The target was a LytR/AlgR family response regulator transcription factor from Chryseobacterium.

Target sequence: MNIRTETQEYIVLDTLKFMESQLPESSFARIHKSFIVNLDRIKSIGSRNVTLLSDQEIPVGESYRTGFLQRLK

Starting nanobody, numbered sequentially along the chain: QVQLQESGGGLVQPGGSLRLSCAASGLTFGILASGWFRQAPGKEREFVAMIRSFSGSTDYADSVKGRFTISRDNGKNTVYLQMDSLKPEDTAVYYCAATVLLLDSDGTIERAESWGQGTQVTVSS

Modelled complex:
């Protein structure tokens, strides 16, 4: 039995990876057709992407940007 | 910029209770986490408690577990620290802190840390 200790910062939307992730919905938001990010792990938000604490950049889809920003308010 | 204002400090006898409040004001795109640190005379500032805005998860220093409780007001940008079973060792200036998202001049929203001015808690006979 292995217990994971790392905080997950984002999820790639595909069936197998999503099925392996049982993360709280209240801390995650969809920002792209292919990506869901952990709102607690945001470092910065640019015009077209989010940079996470790991310095990974995740793209923000045009149609997702407004809803994403509203979640932060 | 964000301003944090603590209140609720004071003098209390050992075994007593106090409730600290921290109100956030000013422009922000969001508050990611809020918490409390304390600093006793001659010591370094130490972590006390925190609460994450979206998950609601909390963390506490070992020295206060079971005695202190952090919480948030869902409708207001206010965080509380309920301090029960106070000991002389809890005497310190208590600082509110928050991790916030701020709009930079170039249009980027950036993570930043904000601190209050501190409120004195004194536990003495």
């Amino acid at each position: 039995m292995n217990i994971r200790t790392e905080t997950q910062e984002y999820i790639v939307l595909d069936t197998l990876k999503f099925m392996e992730s049982q993360l709280p919905e209240s801390s995650f938001a969809r920002i792209h057709k292919s990506f869901i990010v952990n709102l607690d792990r945001i470092k910065s938000i640019g015009s077209r992407n989010v940079t996470l604490l790991s310095d990974q950049e995740i793209p923000v889809g045009e149609s997702y940007r407004t809803g994403f920003l509203q979640r932060l308010k | 910029q964000v301003q944090l204002q603590e209140s609720g400090g004071g003098l209390v006898q050992p075994g007593g209770s106090l409730r600290l409040s921290c109100a956030a004001s000013g422009l922000t795109f969001g508050i990611l986490a809020s918490g409390w640190f304390r600093q006793a005379p001659g010591k370094e500032r130490e972590f006390v408690a925190m609460i994450r805005s979206f998950s609601g998860s909390t963390d506490y220093a070992d020295s206060v577990k079971g005695r202190f409780t952090i919480s948030r007001d869902n409708g207001k940008n206010t965080v509380y620290l309920q301090m029960d079973s106070l000991k002389p060792e809890d005497t310190a200036v208590y600082y509110c802190a928050a991790t916030v998202l701020l709009l930079d001049s170039d249009g980027t929203i950036e993570r930043a840390e904000s601190w209050g001015q501190g409120t004195q808690v004194t536990v003495s006979s």

All structures and binding outcomes that follow were computed, not measured.

## Candidate 1

F29H/L101K/T108R altered CDR1's F29, which packed against target K73, and CDR3's L101 and T108, which respectively packed against target L72 and grazed target S44 and I45. The predicted verdict was strongly detrimental. No reliable pose emerged, possibly because polar groups replaced two hydrophobic contacts.

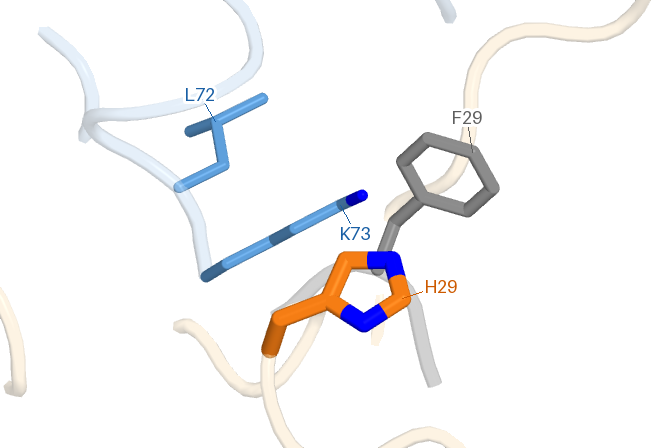
F29H overlaid on the earlier pose near target L72 and K73, with the old side chain gray, the new orange and target residues blue. Each close-up shows one of several predicted models, with close polar atoms joined by dashes; the description keeps to bonds found in a majority of the models.

## Candidate 2

R52Y/E110R changed CDR2's R52, which lay against target D40, and CDR3's E110, which brushed target K43 and S44. The pair was predicted to enhance affinity and became the current lead. Both positions kept their contacts, while binder G30 gained a backbone hydrogen bond with target L72. The contacts did not reveal which edit helped.

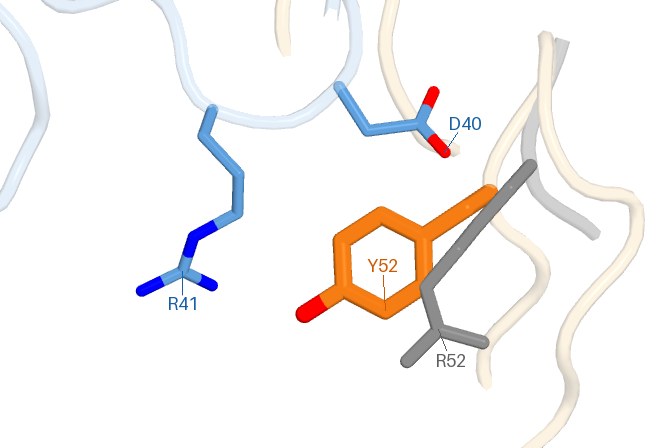
R52Y beside target D40 and R41.

## Candidate 3

Y52F/G107S/R110S removed the hydroxyl from Y52, beside target D40, and placed serines at CDR3 positions skimming target K43, S44 and I45. Predicted binding dropped. The edited positions kept their contacts, but binder R111 lost its hydrogen bond to the target D40 backbone, perhaps weakening CDR3's hold.

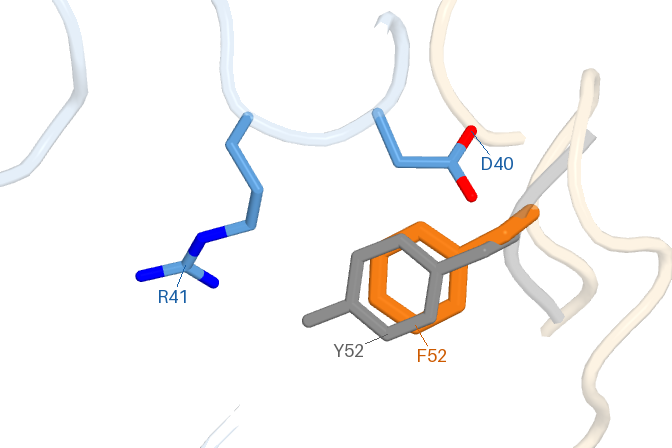
Y52F beside target D40 and R41.

## Candidate 4

F54W/I109M replaced two well-connected residues. CDR2's F54 packed against target S27, L39, D40 and L72, with backbone hydrogen bonds to S26 and D40; CDR3's I109 packed and paired backbones with target I45. The computed result was strongly unfavorable. M109 additionally reached target L69, but W54 lost both hydrogen bonds and the D40 packing, suggesting that the larger ring displaced its loop.

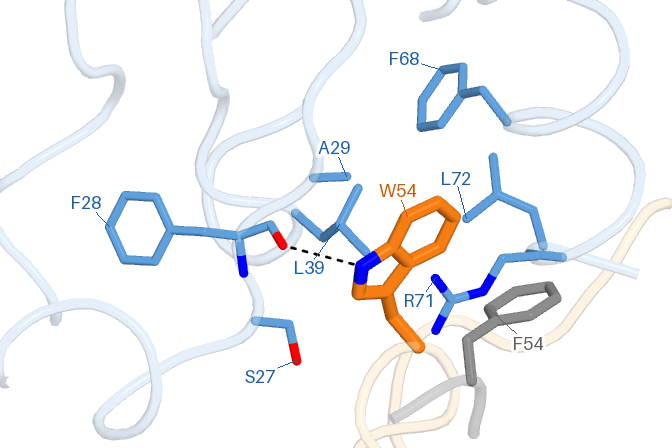
F54W near target S27, L39 and L72, with the old binder overlaid on the new pose.

## Candidate 5

S53D/F54L/T108V shrank F54 at the target's L39/L72 patch and altered light contacts, S53 with target D40 and T108 with target S44 and I45. The combination was predicted to reduce affinity greatly. The complex could not be modelled confidently; a carboxylate beside target D40 may have compounded the ring's loss.

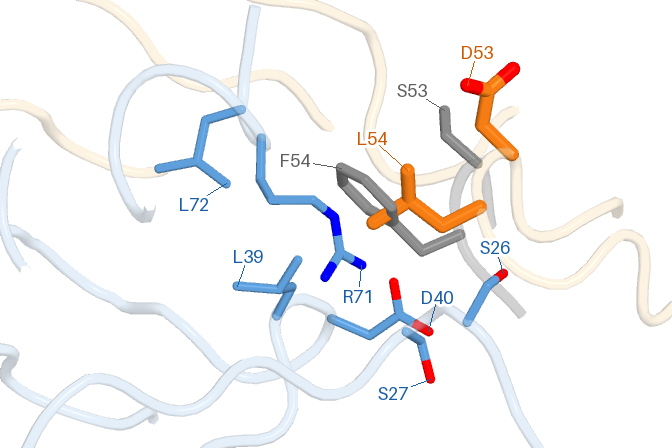
F54L and S53D near target L39, D40 and L72.

## Candidate 6

F54E/S55E put glutamates in place of F54, on that same patch, and S55, which hydrogen-bonded to target D40. Expected binding fell steeply, leaving no dependable pose. Two negative charges probably suited neither the target's leucines nor its aspartate.

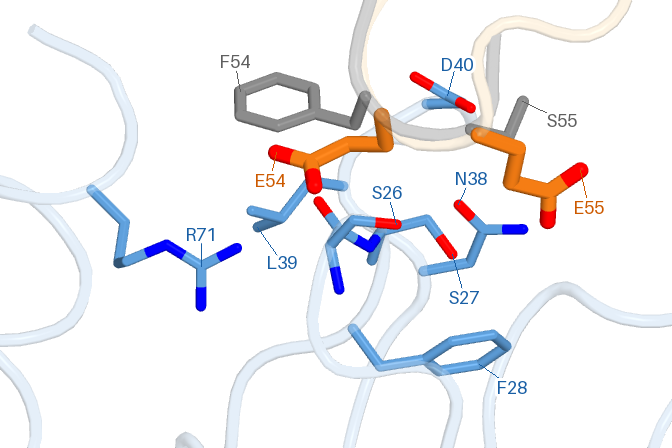
F54E and S55E overlaid on the earlier pose near target S27, L39 and D40.

## Candidate 7

T108I/R110S/A112S concerned CDR3, where T108 and R110 lightly touched the target's K43–I45 strand and A112 had no stable contact. The prediction was unfavorable. I108 also grazed target G46 and binder F29 reached target L69, but binder G30 lost its bond with target L72. R110S had also featured in candidate 3, making it a suspect.

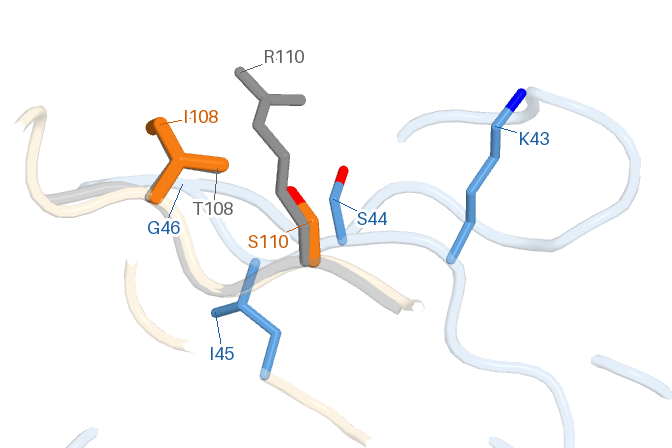
T108I and R110S along target K43 to G46.

## Candidate 8

Y52E/R111N replaced Y52, against target D40, and CDR3's R111, which hydrogen-bonded to the backbones of target D40, I42 and K43 and packed against K43 and L53. A large loss of affinity was predicted, with no convincing pose. Asparagine probably lacked arginine's reach, and glutamate may have repelled target D40.

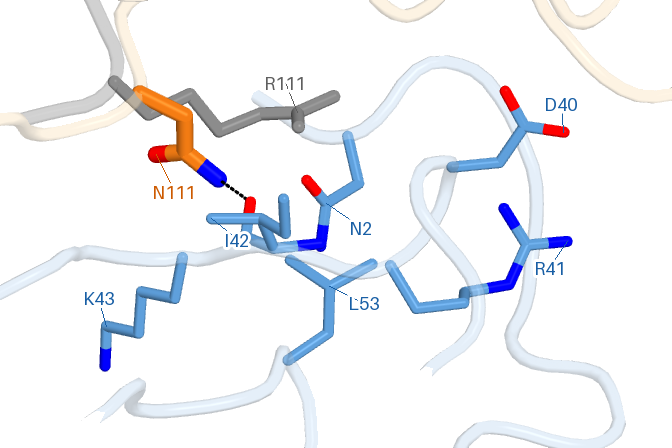
R111N near target D40, I42, K43 and L53.

## Candidate 9

F29L/L32V/S55K changed F29, resting on target L72 and K73; CDR1's L32, grazing target L39, D40 and I42; and S55, bonded to target D40. Modelled binding dropped sharply, and the pose became uncertain. Despite its complementary charge, lysine may have been too long for serine's place, while both CDR1 edits removed hydrophobic bulk.

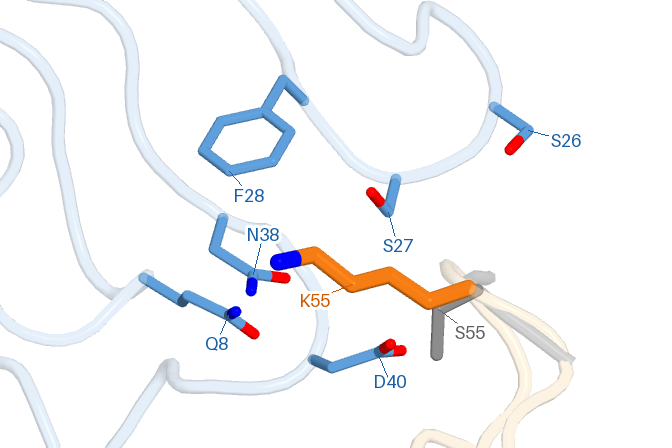
S55K overlaid on the earlier pose near target S26, S27 and D40.

## Candidate 10

F29Y/G30S/T108I altered F29, on target L72 and K73; G30, backbone-bonded to target L72; and T108, skimming target S44 and I45. The set was predicted to be beneficial and became the current lead. Y29 added target L69, S30 packed against target L72 and bonded to its backbone, and binder L101 reached target I42. I108 remained peripheral. Fuller packing around the target helix apparently outweighed the loss of binder F54's contacts and S55's backbone bond with target D40.

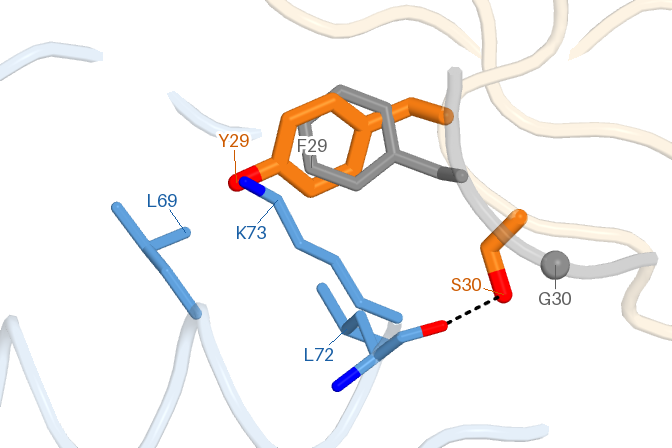
F29Y and G30S against target L69, L72 and K73.

## Candidate 11

Y29H/L101T/I108V shrank Y29, covering target L69, L72 and K73; L101, contacting target I42 and L72; and the peripheral I108. These edits were computed to reduce affinity severely. No credible pose remained. As in candidate 1, polar replacements at 29 and 101 probably matched the hydrophobic surface poorly.

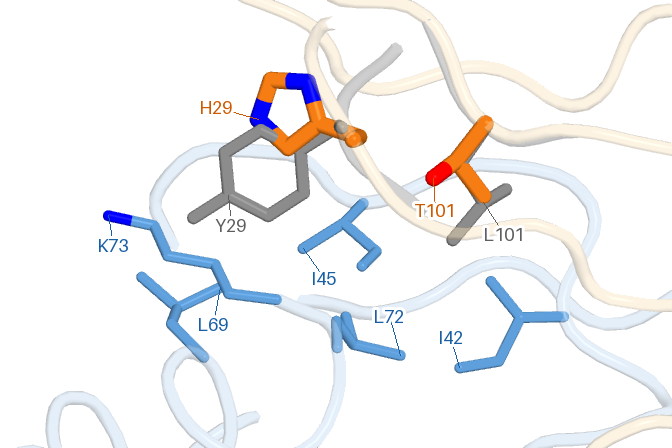
Y29H and L101T near target I42, L69, L72 and K73.

## Candidate 12

L101I/G107Y/I109Y changed L101, on target I42 and L72, and G107 and I109, which respectively grazed and paired with target I45. Predicted binding declined. Y107 reached target S47 and bonded to R65, Y109 added target L69, and binder Y29 bonded to that leucine's backbone. However, I101 merely brushed target I42, suggesting that the additions could not replace leucine's packing.

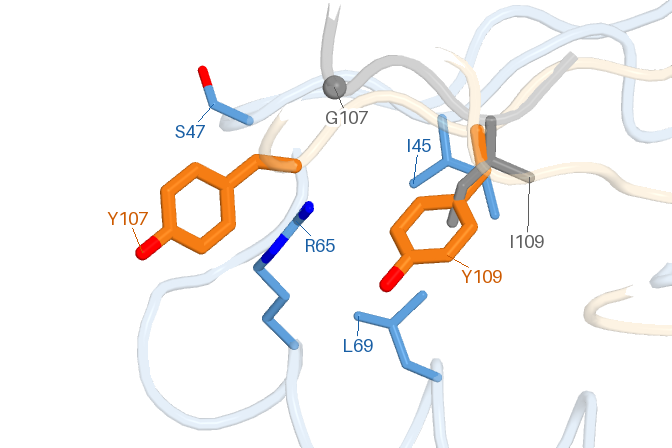
I109Y and G107Y near target I45, S47, R65 and L69.

## Candidate 13

Y52N/F54L removed CDR2's rings, Y52 from target D40 and F54 from target S26, S27, L39 and L72. The computed verdict was detrimental. N52 hydrogen-bonded to target D40 and binder Y29 to the target L69 backbone, but L54 retained only target L39, and binder L101 left target I42. The new polar bonds seemingly failed to repay the lost packing.

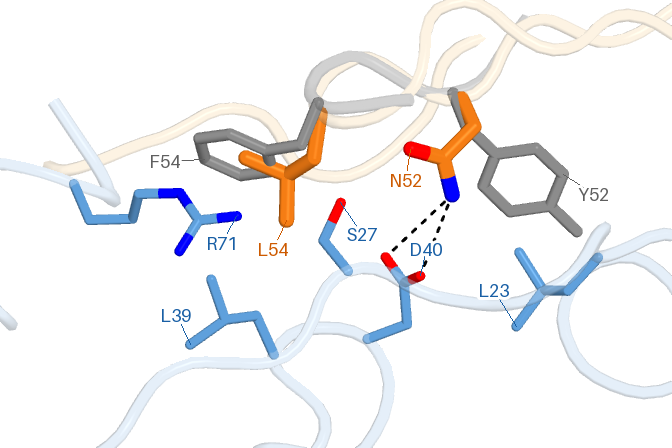
F54L and Y52N near target S27, L39 and D40, with the old binder overlaid on the new pose.

## Candidate 14

Y29F/S34L/L103R restored phenylalanine against target L69, L72 and K73 and changed S34 in CDR1 and L103 in CDR3, neither in steady target contact. The variant was predicted to enhance affinity and became the current lead. F29 kept all three contacts, so the hydroxyl appeared dispensable, and binder S55 gained a hydrogen bond to target D40. L34 and R103 still lacked stable contacts, so any contribution from them was probably indirect.

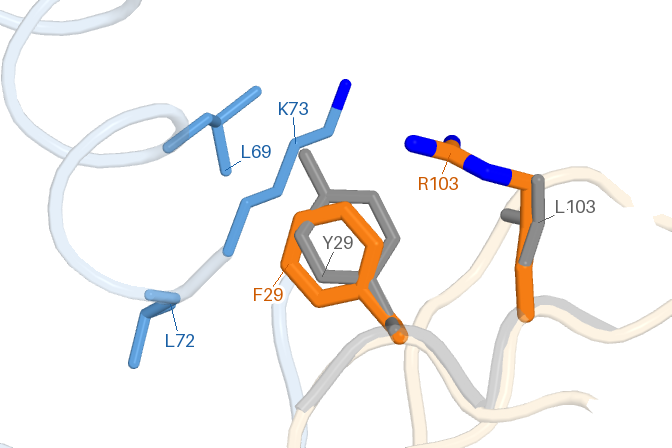
Y29F and L103R, with target L69, L72 and K73.

## Candidate 15

F29L/F54A removed both phenylalanines flanking target L72, with F29 also covering target L69 and K73, and F54 target S27 and L39. Expected binding dropped substantially. L29 only grazed its remaining partners, A54 held just target S26 and S27, and binder S55 lost its bond to target D40. The smaller side chains likely left the target's leucines poorly covered.

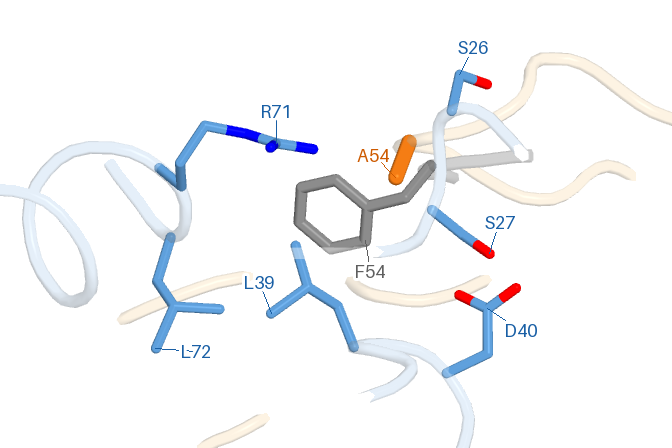
F54A near target S26, S27, L39 and L72.

## Candidate 16

Y52M/F54V/R111K replaced Y52 on target D40, F54 on the target's L39/L72 patch, and R111, bonded to the target backbone. The prediction was strongly adverse, without a trustworthy pose. Both rings were gone, and lysine, though still positive, probably could not reproduce arginine's branched hydrogen bonding.

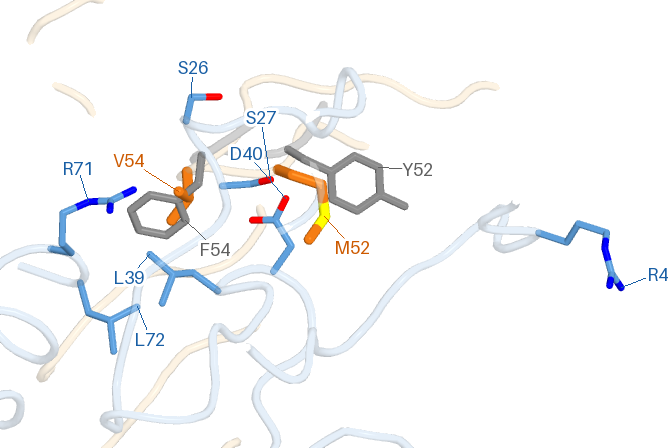
F54V and Y52M near target L39, D40 and L72.

## Candidate 17

F29Y/S30G/R110S altered F29 and S30, both against target L72, and R110, near target K43 and S44. A large reduction in affinity was predicted. Y29 missed target L69, G30 kept only a backbone bond, and binder L101 lost target I42, although binder F54 regained target D40. Since tyrosine had been compatible with candidate 10, the two other edits seemed likelier causes.

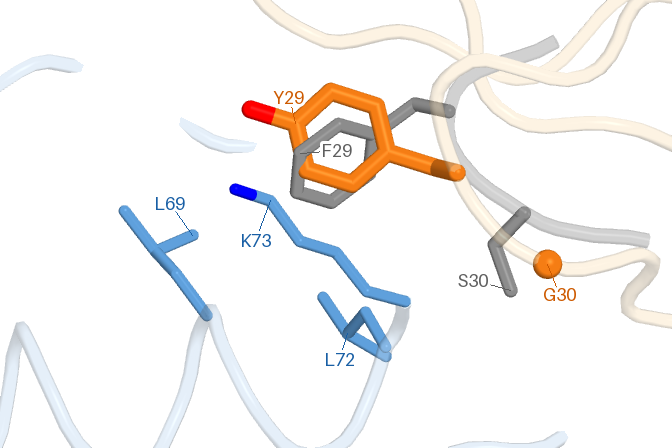
F29Y and S30G near target L69, L72 and K73.

## Candidate 18

F29Y/F54T/I109S changed the two rings on target L72 and I109 on target I45. Modelled binding fell markedly. Y29 retained only target L72, T54 touched only target L39 and hydrogen-bonded to D40, and S109 preserved the contacts with target I45. Reduced hydrophobic coverage was again a plausible cause.

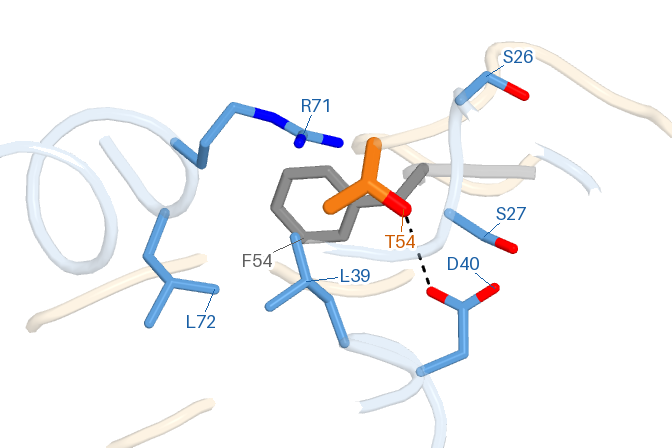
F54T near target L39, D40 and L72.

## What the predictions favored

Candidate 14 was the best design overall, with a confidently modelled interface and predicted binding far better than the start. It carried G30S/S34L/R52Y/L103R/T108I/E110R.

Final sequence: QVQLQESGGGLVQPGGSLRLSCAASGLTFSILALGWFRQAPGKEREFVAMIYSFSGSTDYADSVKGRFTISRDNGKNTVYLQMDSLKPEDTAVYYCAATVLLRDSDGIIRRAESWGQGTQVTVSS

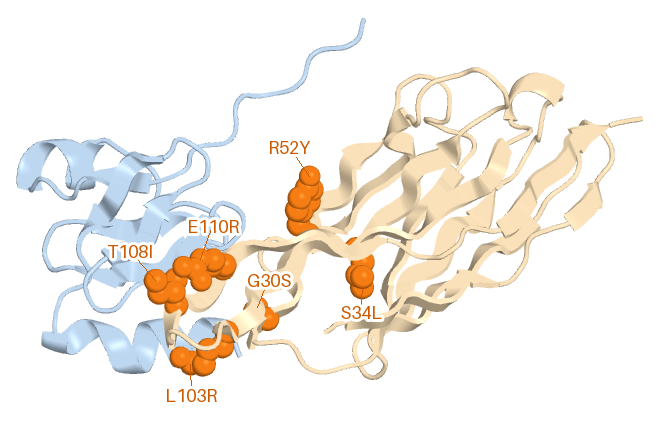
The final complex, with the target pale blue, the binder pale orange and side chains differing from the start as orange spheres.

Because edits always came in groups, individual preferences remained inferences. The predictions favored surrounding target L72 with phenylalanine or tyrosine at binder position 29, serine at 30, leucine at 101 and phenylalanine at 54. Every candidate replacing F54 or L101 fared worse. Beside target D40, they favored tyrosine at 52 and a small hydrogen-bonding serine at 55. Along the target strand, they favored isoleucine at 109, paired with I45, and arginine at 111, bonding to the backbone from D40 to K43. Arginine was also preferred to serine at 110, although its light contacts did not explain why.

The predictions disfavored acidic residues at binder positions 52 to 55, lysine at 55, histidine or leucine at 29, polar replacements at 101, shorter substitutes for R111, and exchanging the packing around target L72 for extra contacts elsewhere.